Scientist: The surface this nanobody covers is a patch of helices and loops on a DinB-like domain-containing protein from Ktedonobacter.

The target sequence is MFDTTRKEYLLSLIQSEHARLEALLQPLSQQQMLQSGVAGSWSIKDILAHLTWWEQAMISEIVHGIELDPGLQGEPWSTERANALTVEAKRSTPLAAILSEFTNSYSQIVNMLESLEEKDLASAELFEHLANNTGRHYAEHRQMIESWLSL

The starting nanobody is QVQLQESGGGLVQAGGSLRLSCAASERTLSILAVGWFRQAPGREREFLAQIYWKSGSTYYAESVKDRTTISRDNAKNTVYLEMNNLNADDTGIYFCAARYFGRRPTVDGFSYWGQGTQVTVSS

Predicted starting complex, target first:
Amino acid sequence: MFDTTRKEYLLSLIQSEHARLEALLQPLSQQQMLQSGVAGSWSIKDILAHLTWWEQAMISEIVHGIELDPGLQGEPWSTERANALTVEAKRSTPLAAILSEFTNSYSQIVNMLESLEEKDLASAELFEHLANNTGRHYAEHRQMIESWLSL
Amino acid sequence: QVQLQESGGGLVQAGGSLRLSCAASERTLSILAVGWFRQAPGREREFLAQIYWKSGSTYYAESVKDRTTISRDNAKNTVYLEMNNLNADDTGIYFCAARYFGRRPTVDGFSYWGQGTQVTVSS
């Protein structure tokens, strides 16, 4: 009765870290959201596109069994290269659209996770894949943004 | 964890065909793809083909794509490899392997391997 299910743990992690990230961003101006240099050369807008891409790649694998191409087009896999290509592909997308995509992606993840069974989440591979591409990923970038804001 | 068991190996005449089976102990949501590899004596493991578990999409190594077919039977949790027009260079141990979600499509990305089945091509 005191044990948390794996689904409950993941939902709590995802929802709490998402809420923390949104609260951090809520008071920021559009200029602050677009300013480069928050994580390497990335702006907060770039970070949100990056988070969204990895979430959508995860959903595609789990829901559709399809591995998204980050734009490597036959190049050997490099996570650094994949991150650069996927962020660059969204560079001209307006901030409002990036924010909408981030919100929609979060909603899709919550819906998908609610539909998973505990027997599936007993797989360490699936559990870690979900955690690493959602709540832990939010926390990682939230901490970078906090550092940039001198918080 | 999935356990994989290959079968269908053995002695095959040059010009002949092989049909290998890879039976999975269970179907899990975690498996993205099942691949076939081979290892000739003294050489590194060579990727041959993979099939995406849920979608059924396939991908083949360029060197064998013209004579190789990978397929699946979801009811039996089994993946098949067929290869035609065999020659001596096709001799080796054939492995199936599972790639879980988030893993790269490289040898290192395949985390769970069968024990392998020997295929020997006689001249």

What does that patch offer?

Colleague: Acidic E61, E67, D120 and E125, hydrophobic I62, W77 and L126, and accessible backbone around V63 and G65. Numbering runs sequentially along each chain, with no antibody scheme. All structures here are modelled, so every effect on binding is a prediction.

Scientist: Binder L32 in CDR1 rests against target E61, G65 and E67, and the backbone of G102 in CDR3 hydrogen-bonds to E61. Does the L32->I/G102->N variant bind worse than the starting design?

Colleague: Yes, it is predicted to be far worse, with no reliable docking. Either the altered branching or the added side chain could crowd target E61.

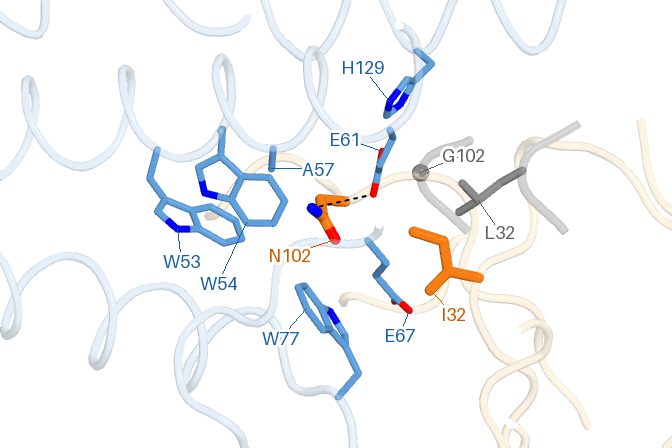
L32->I/G102->N near target E61, E67 and W77, with old side chains gray, new ones orange and target residues blue. The close-ups each come from a single predicted structure, whose polar contacts are dashed; the text follows the consensus of the predictions, so the two can differ.

Scientist: S30 in CDR1 hydrogen-bonds to target S123. How does S30->V affect recognition?

Colleague: Predicted recognition suffers badly, and the binder's placement becomes uncertain. Valine's branched side chain may be too bulky here.

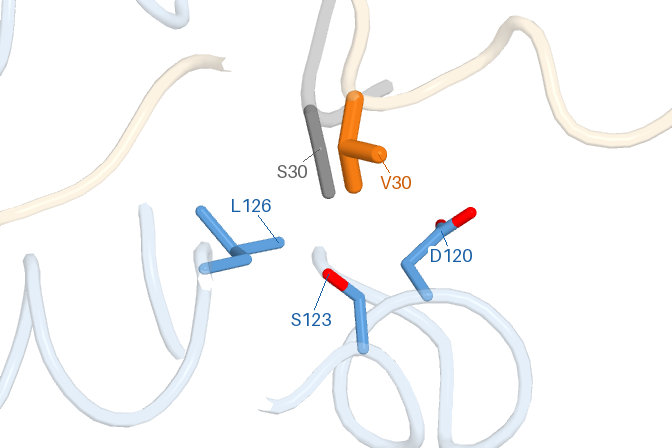
S30->V laid onto the earlier pose, beside target D120, S123 and L126.

Scientist: R103 in CDR3 only grazes target E67. Is R103->V worth it?

Colleague: Probably not; binding is predicted to fall steeply, with no clear pose. So faint a contact doesn't explain that, though positive charge may matter near this acidic surface.

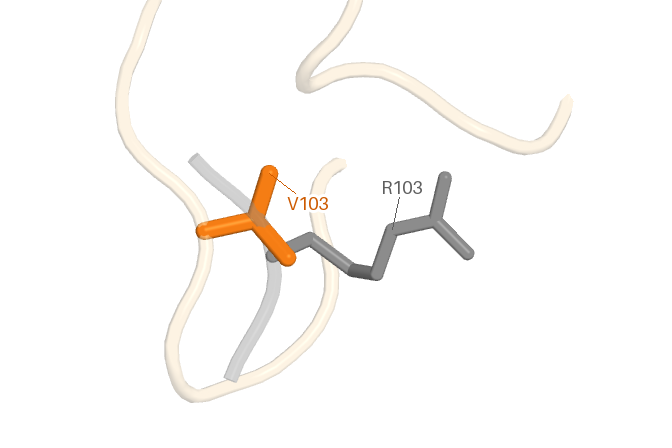
R103->V, with no target residue close enough to draw.

Scientist: P105 in CDR3 also brushes target E67. Explain whether P105->L gains or loses affinity.

Colleague: It loses predicted affinity. Leucine makes no lasting contact, and binder G102 loses its hydrogen bond to target E61. Proline's rigid ring probably helps shape the loop.

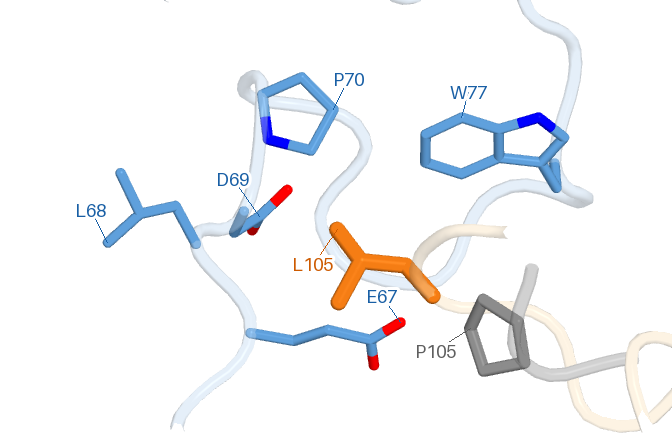
P105->L near target E67, P70 and W77, with the old binder laid onto the new pose.

Scientist: K54 in CDR2 hydrogen-bonds to the backbone of target I62 and V63 and lies against V63 and H64. Y112 in CDR3 skims target E125. Is K54->H/Y112->H worse than the running best?

Colleague: Yes, much worse in the prediction, without a dependable pose. Histidine may not reach the carbonyls that lysine does, but the two replacements can't be separated.

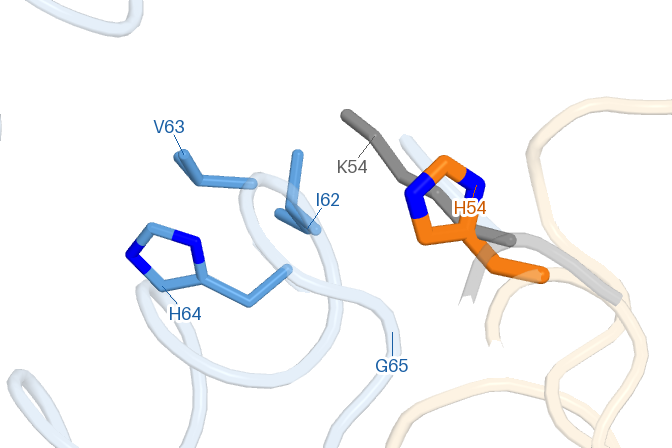
K54->H beside target I62, V63, H64 and G65.

Scientist: S30 bonds to target S123, and R99 in CDR3 forms a salt bridge with target E67. Help me understand what S30->I/R99->K does to recognition.

Colleague: Modelled recognition suffers greatly, and no convincing complex forms. Isoleucine is branched like valine, so it could suffice to explain this, leaving open whether lysine can substitute for arginine.

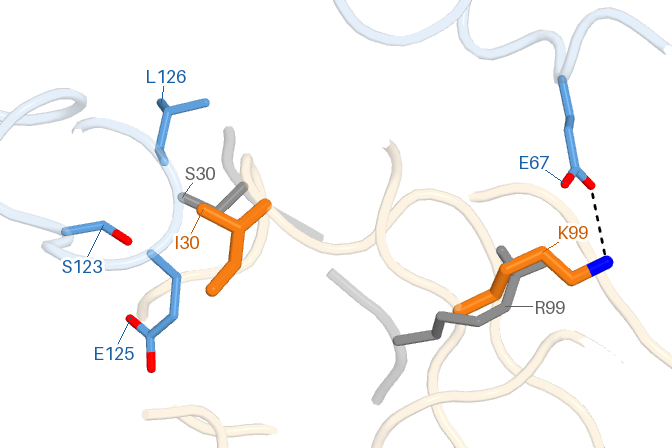
S30->I/R99->K with target E67, S123, E125 and L126.

Scientist: R27 in CDR1 has no consistent contact, while S55 in CDR2 hydrogen-bonds to the backbone of target G65. I'm thinking about R27->Q/S55->N. Worth it?

Colleague: Probably, yes. A gain in binding is predicted, making this the running best. Q27 makes no firm contact, and N55 trades the hydrogen bond for packing on target G65 and I66. Binder L32 and Y52 also reach I66, while K54 leaves target H64. Covering hydrophobic I66 may help, though neither replacement is isolated.

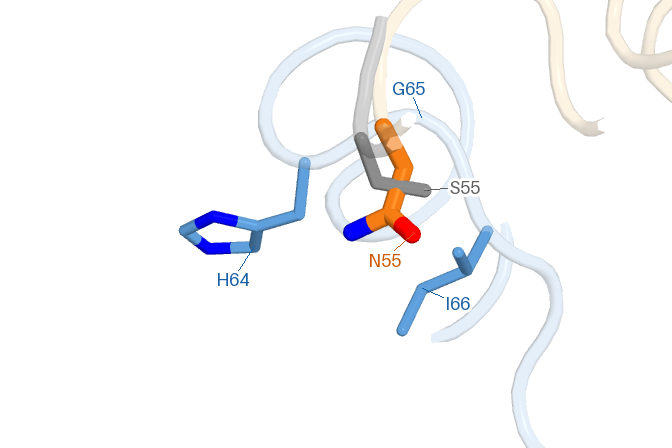
S55->N beside target H64, G65 and I66.

Scientist: K54 still bonds to the backbone of target I62 and V63 and touches G65; G102 bonds to target E61. Does K54->M/G102->N gain or lose affinity?

Colleague: It loses a great deal of predicted affinity and has no settled pose. Methionine lacks lysine's hydrogen-bonding amine, but N102 appeared in an earlier loss too, so either could be responsible.

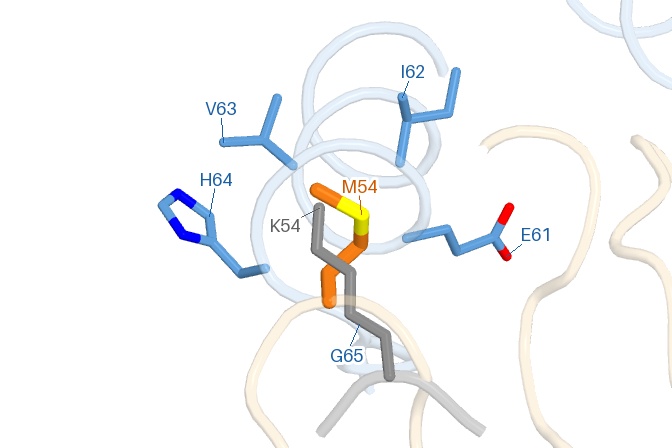
K54->M beside target E61 through G65.

Scientist: R99 pairs with target E67, and F101 in CDR3 nestles among target E61, I62, L126 and H129. Is R99->F/F101->L worse than the running best?

Colleague: Yes, far worse by prediction, with docking unresolved. It removes the charge that pairs with E67 and shrinks a well-surrounded side chain; both could cost binding.

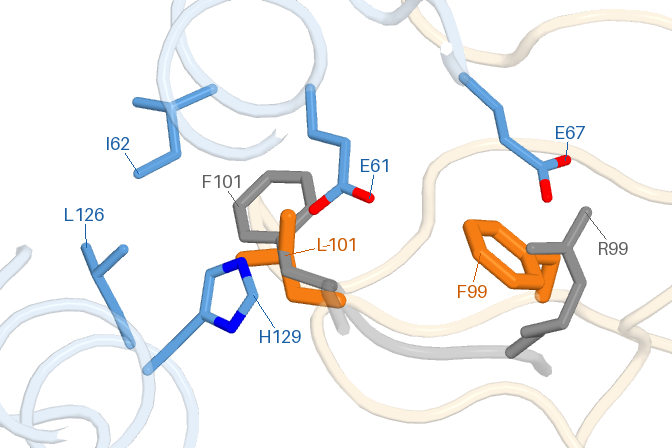
R99->F/F101->L with target E61, I62, E67, L126 and H129.

Scientist: L29 in CDR1 now leans on target D120. What is the effect of L29->A on recognition?

Colleague: Predicted recognition improves, and this becomes the running best. Alanine still touches D120, and binder S30 gains a hydrogen bond to the backbone of target L126, although N55 leaves target I66. A smaller side chain may let CDR1 settle closer.

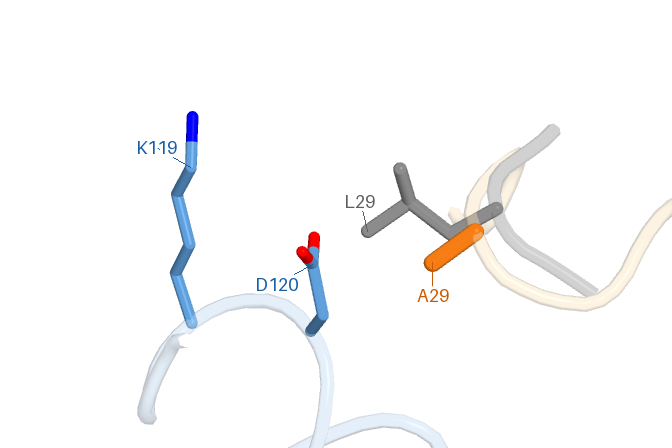
L29->A beside target K119 and D120.

Scientist: Q27 now brushes target A122 and S123, and S30 bonds to target S123 and the L126 backbone. Is Q27->K/S30->R worthwhile?

Colleague: Probably not; a large drop is predicted, with no trustworthy pose. Arginine fits the suspicion that position 30 has little room, though K27 may contribute.

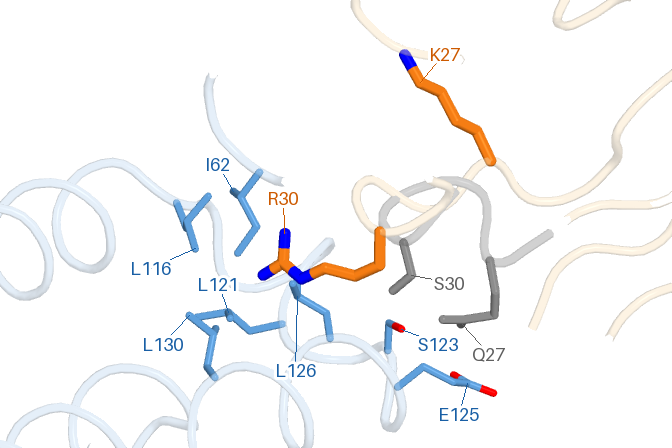
Q27->K/S30->R laid onto the earlier pose, near target S123, E125 and L126.

Scientist: R99 retains its salt bridge to target E67. Explain whether R99->F alone gains or loses affinity.

Colleague: It loses much of its predicted affinity and finds no reliable position. This replacement is damaging by itself, probably because phenylalanine cannot pair with the carboxylate.

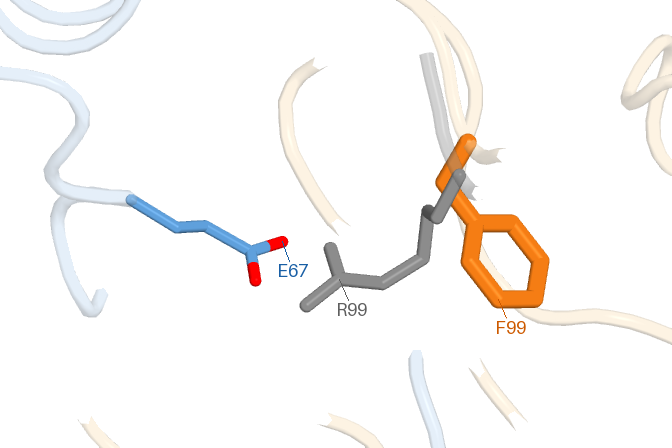
R99->F beside target E67.

Scientist: Is R99->I, at that same salt bridge to target E67, worse than the running best?

Colleague: Yes, predicted to be far worse, again without clear docking. Aromatic and aliphatic side chains fare alike, suggesting that E67 needs a charged partner.

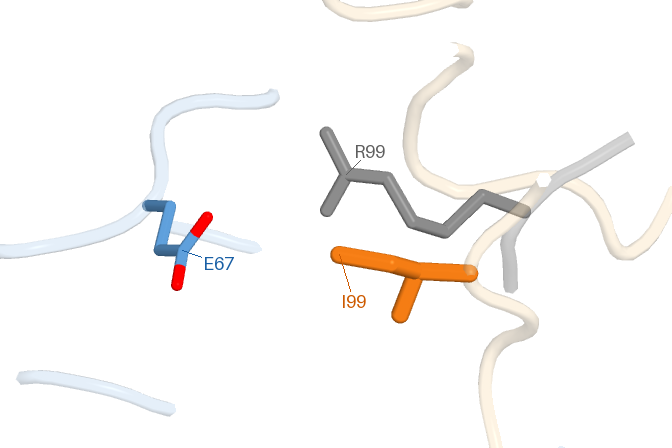
R99->I beside target E67.

Scientist: L32 lies against target E61, G65 and I66, and F101 against target E61, I62, L126 and H129. How would L32->N/F101->R change recognition?

Colleague: Computed recognition suffers severely, leaving the pose uncertain. Both replacements put polar groups where hydrophobic ones packed, a plausible cost that can't be assigned to either alone.

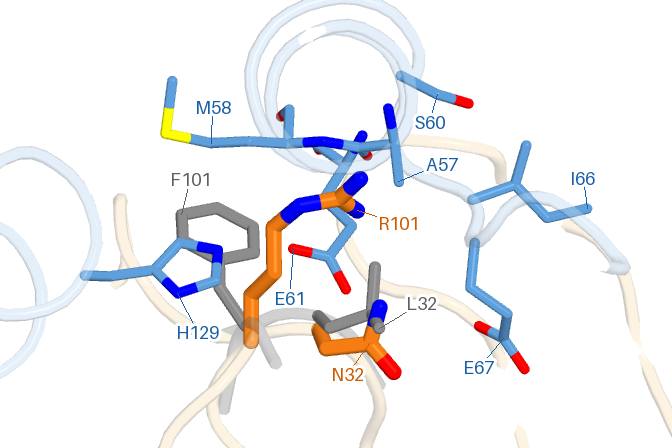
L32->N/F101->R laid onto the earlier pose, near target E61, I66 and H129.

Scientist: Y52 in CDR2 covers target I66 and E67 and hydrogen-bonds to E67. Is Y52->R worth it?

Colleague: Probably not; binding is expected to fall sharply, with no credible pose. Despite E67's negative charge, arginine apparently can't replace a flat ring and a well-placed hydroxyl.

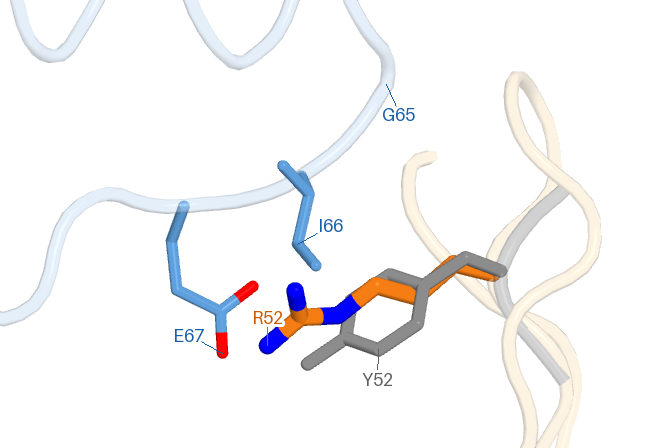
Y52->R laid onto the earlier pose, beside target G65, I66 and E67.

Scientist: S30 bonds to target S123 and the L126 backbone, and Y112 now hydrogen-bonds to target E125. Does S30->G/Y112->K gain or lose affinity?

Colleague: It gains predicted affinity and becomes the running best. G30 only grazes target L126, and K112 has no persistent contact. Instead, the backbone of binder A29 bonds to target S123, and framework Q1 bonds to target E125. Binder K54 packs on target G65 as N55 leaves it. Serine's hydroxyl is thus dispensable here, and small size may matter more, though the gain belongs to the pair.

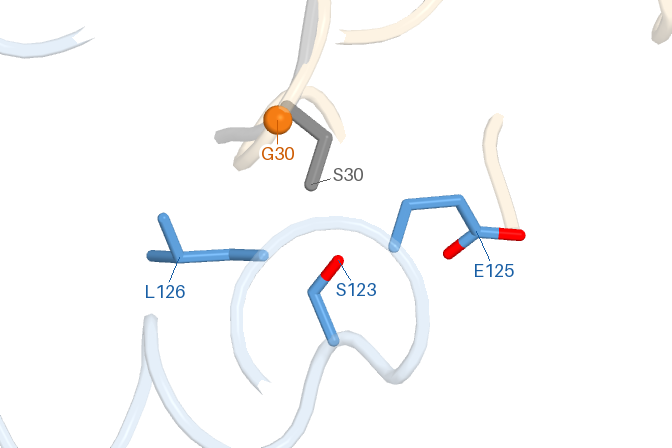
S30->G beside target S123, E125 and L126.

Scientist: G102 bonds through its backbone to target E61, and R104 in CDR3 lies against target W77. Is G102->L/R104->Y worse than the running best?

Colleague: Yes, far worse in the prediction, with no dependable placement. Leucine may crowd E61, or tyrosine may suit W77 less well than arginine, whose positive charge can interact with an aromatic face.

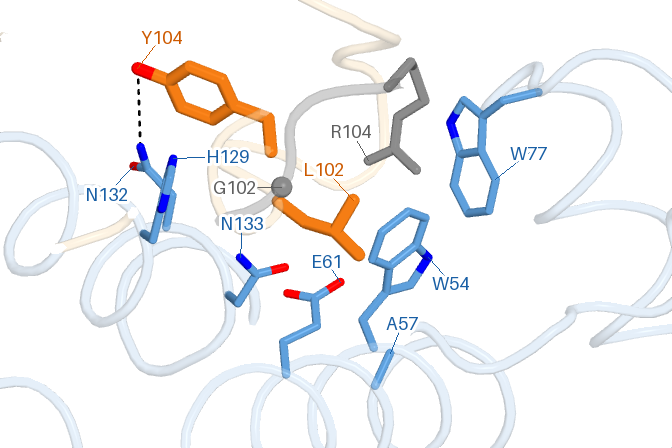
G102->L/R104->Y near target E61, W77 and H129.

Scientist: Which design is best overall?

Colleague: The one carrying R27->Q/L29->A/S30->G/S55->N/Y112->K. It is predicted to bind far better than the start, with a confidently modelled interface.

Its sequence is QVQLQESGGGLVQAGGSLRLSCAASEQTAGILAVGWFRQAPGREREFLAQIYWKNGSTYYAESVKDRTTISRDNAKNTVYLEMNNLNADDTGIYFCAARYFGRRPTVDGFSKWGQGTQVTVSS

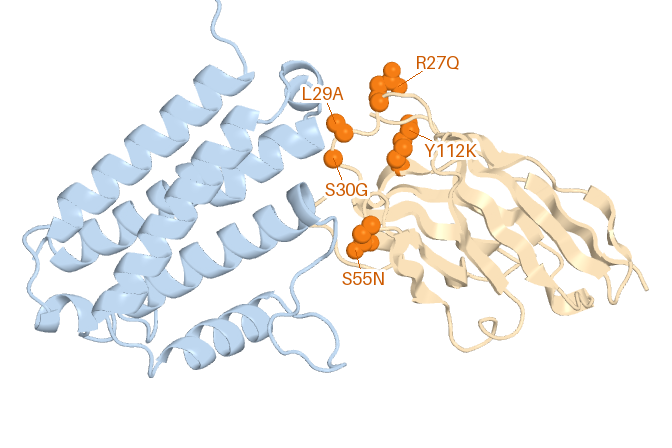
The final complex, with the target pale blue, the binder pale orange and side chains that differ from the start as orange spheres.

Scientist: So what does this target want from a binder?

Colleague: The predictions favor binder R99 for the salt bridge to target E67, and Y52 for bonding to E67 and covering I66. They also favor small residues at binder positions 29 and 30, near target D120, S123 and L126. Keep R103 and P105, although they hardly touch the target.

The remaining core contacts look worth preserving, though they were changed only in pairs. Binder L32 and F101 supply hydrophobic packing around target I66, I62 and L126, K54 donates hydrogen bonds to the target backbone, G102 fits beside target E61, and R104 rests on target W77. Binder Y100, never changed, packs on target E125.

The predictions argue against bulk at position 30, hydrophobic replacements at 99 and probably any side chain at 102. Nor does an acidic patch welcome arginine everywhere, as position 52 shows.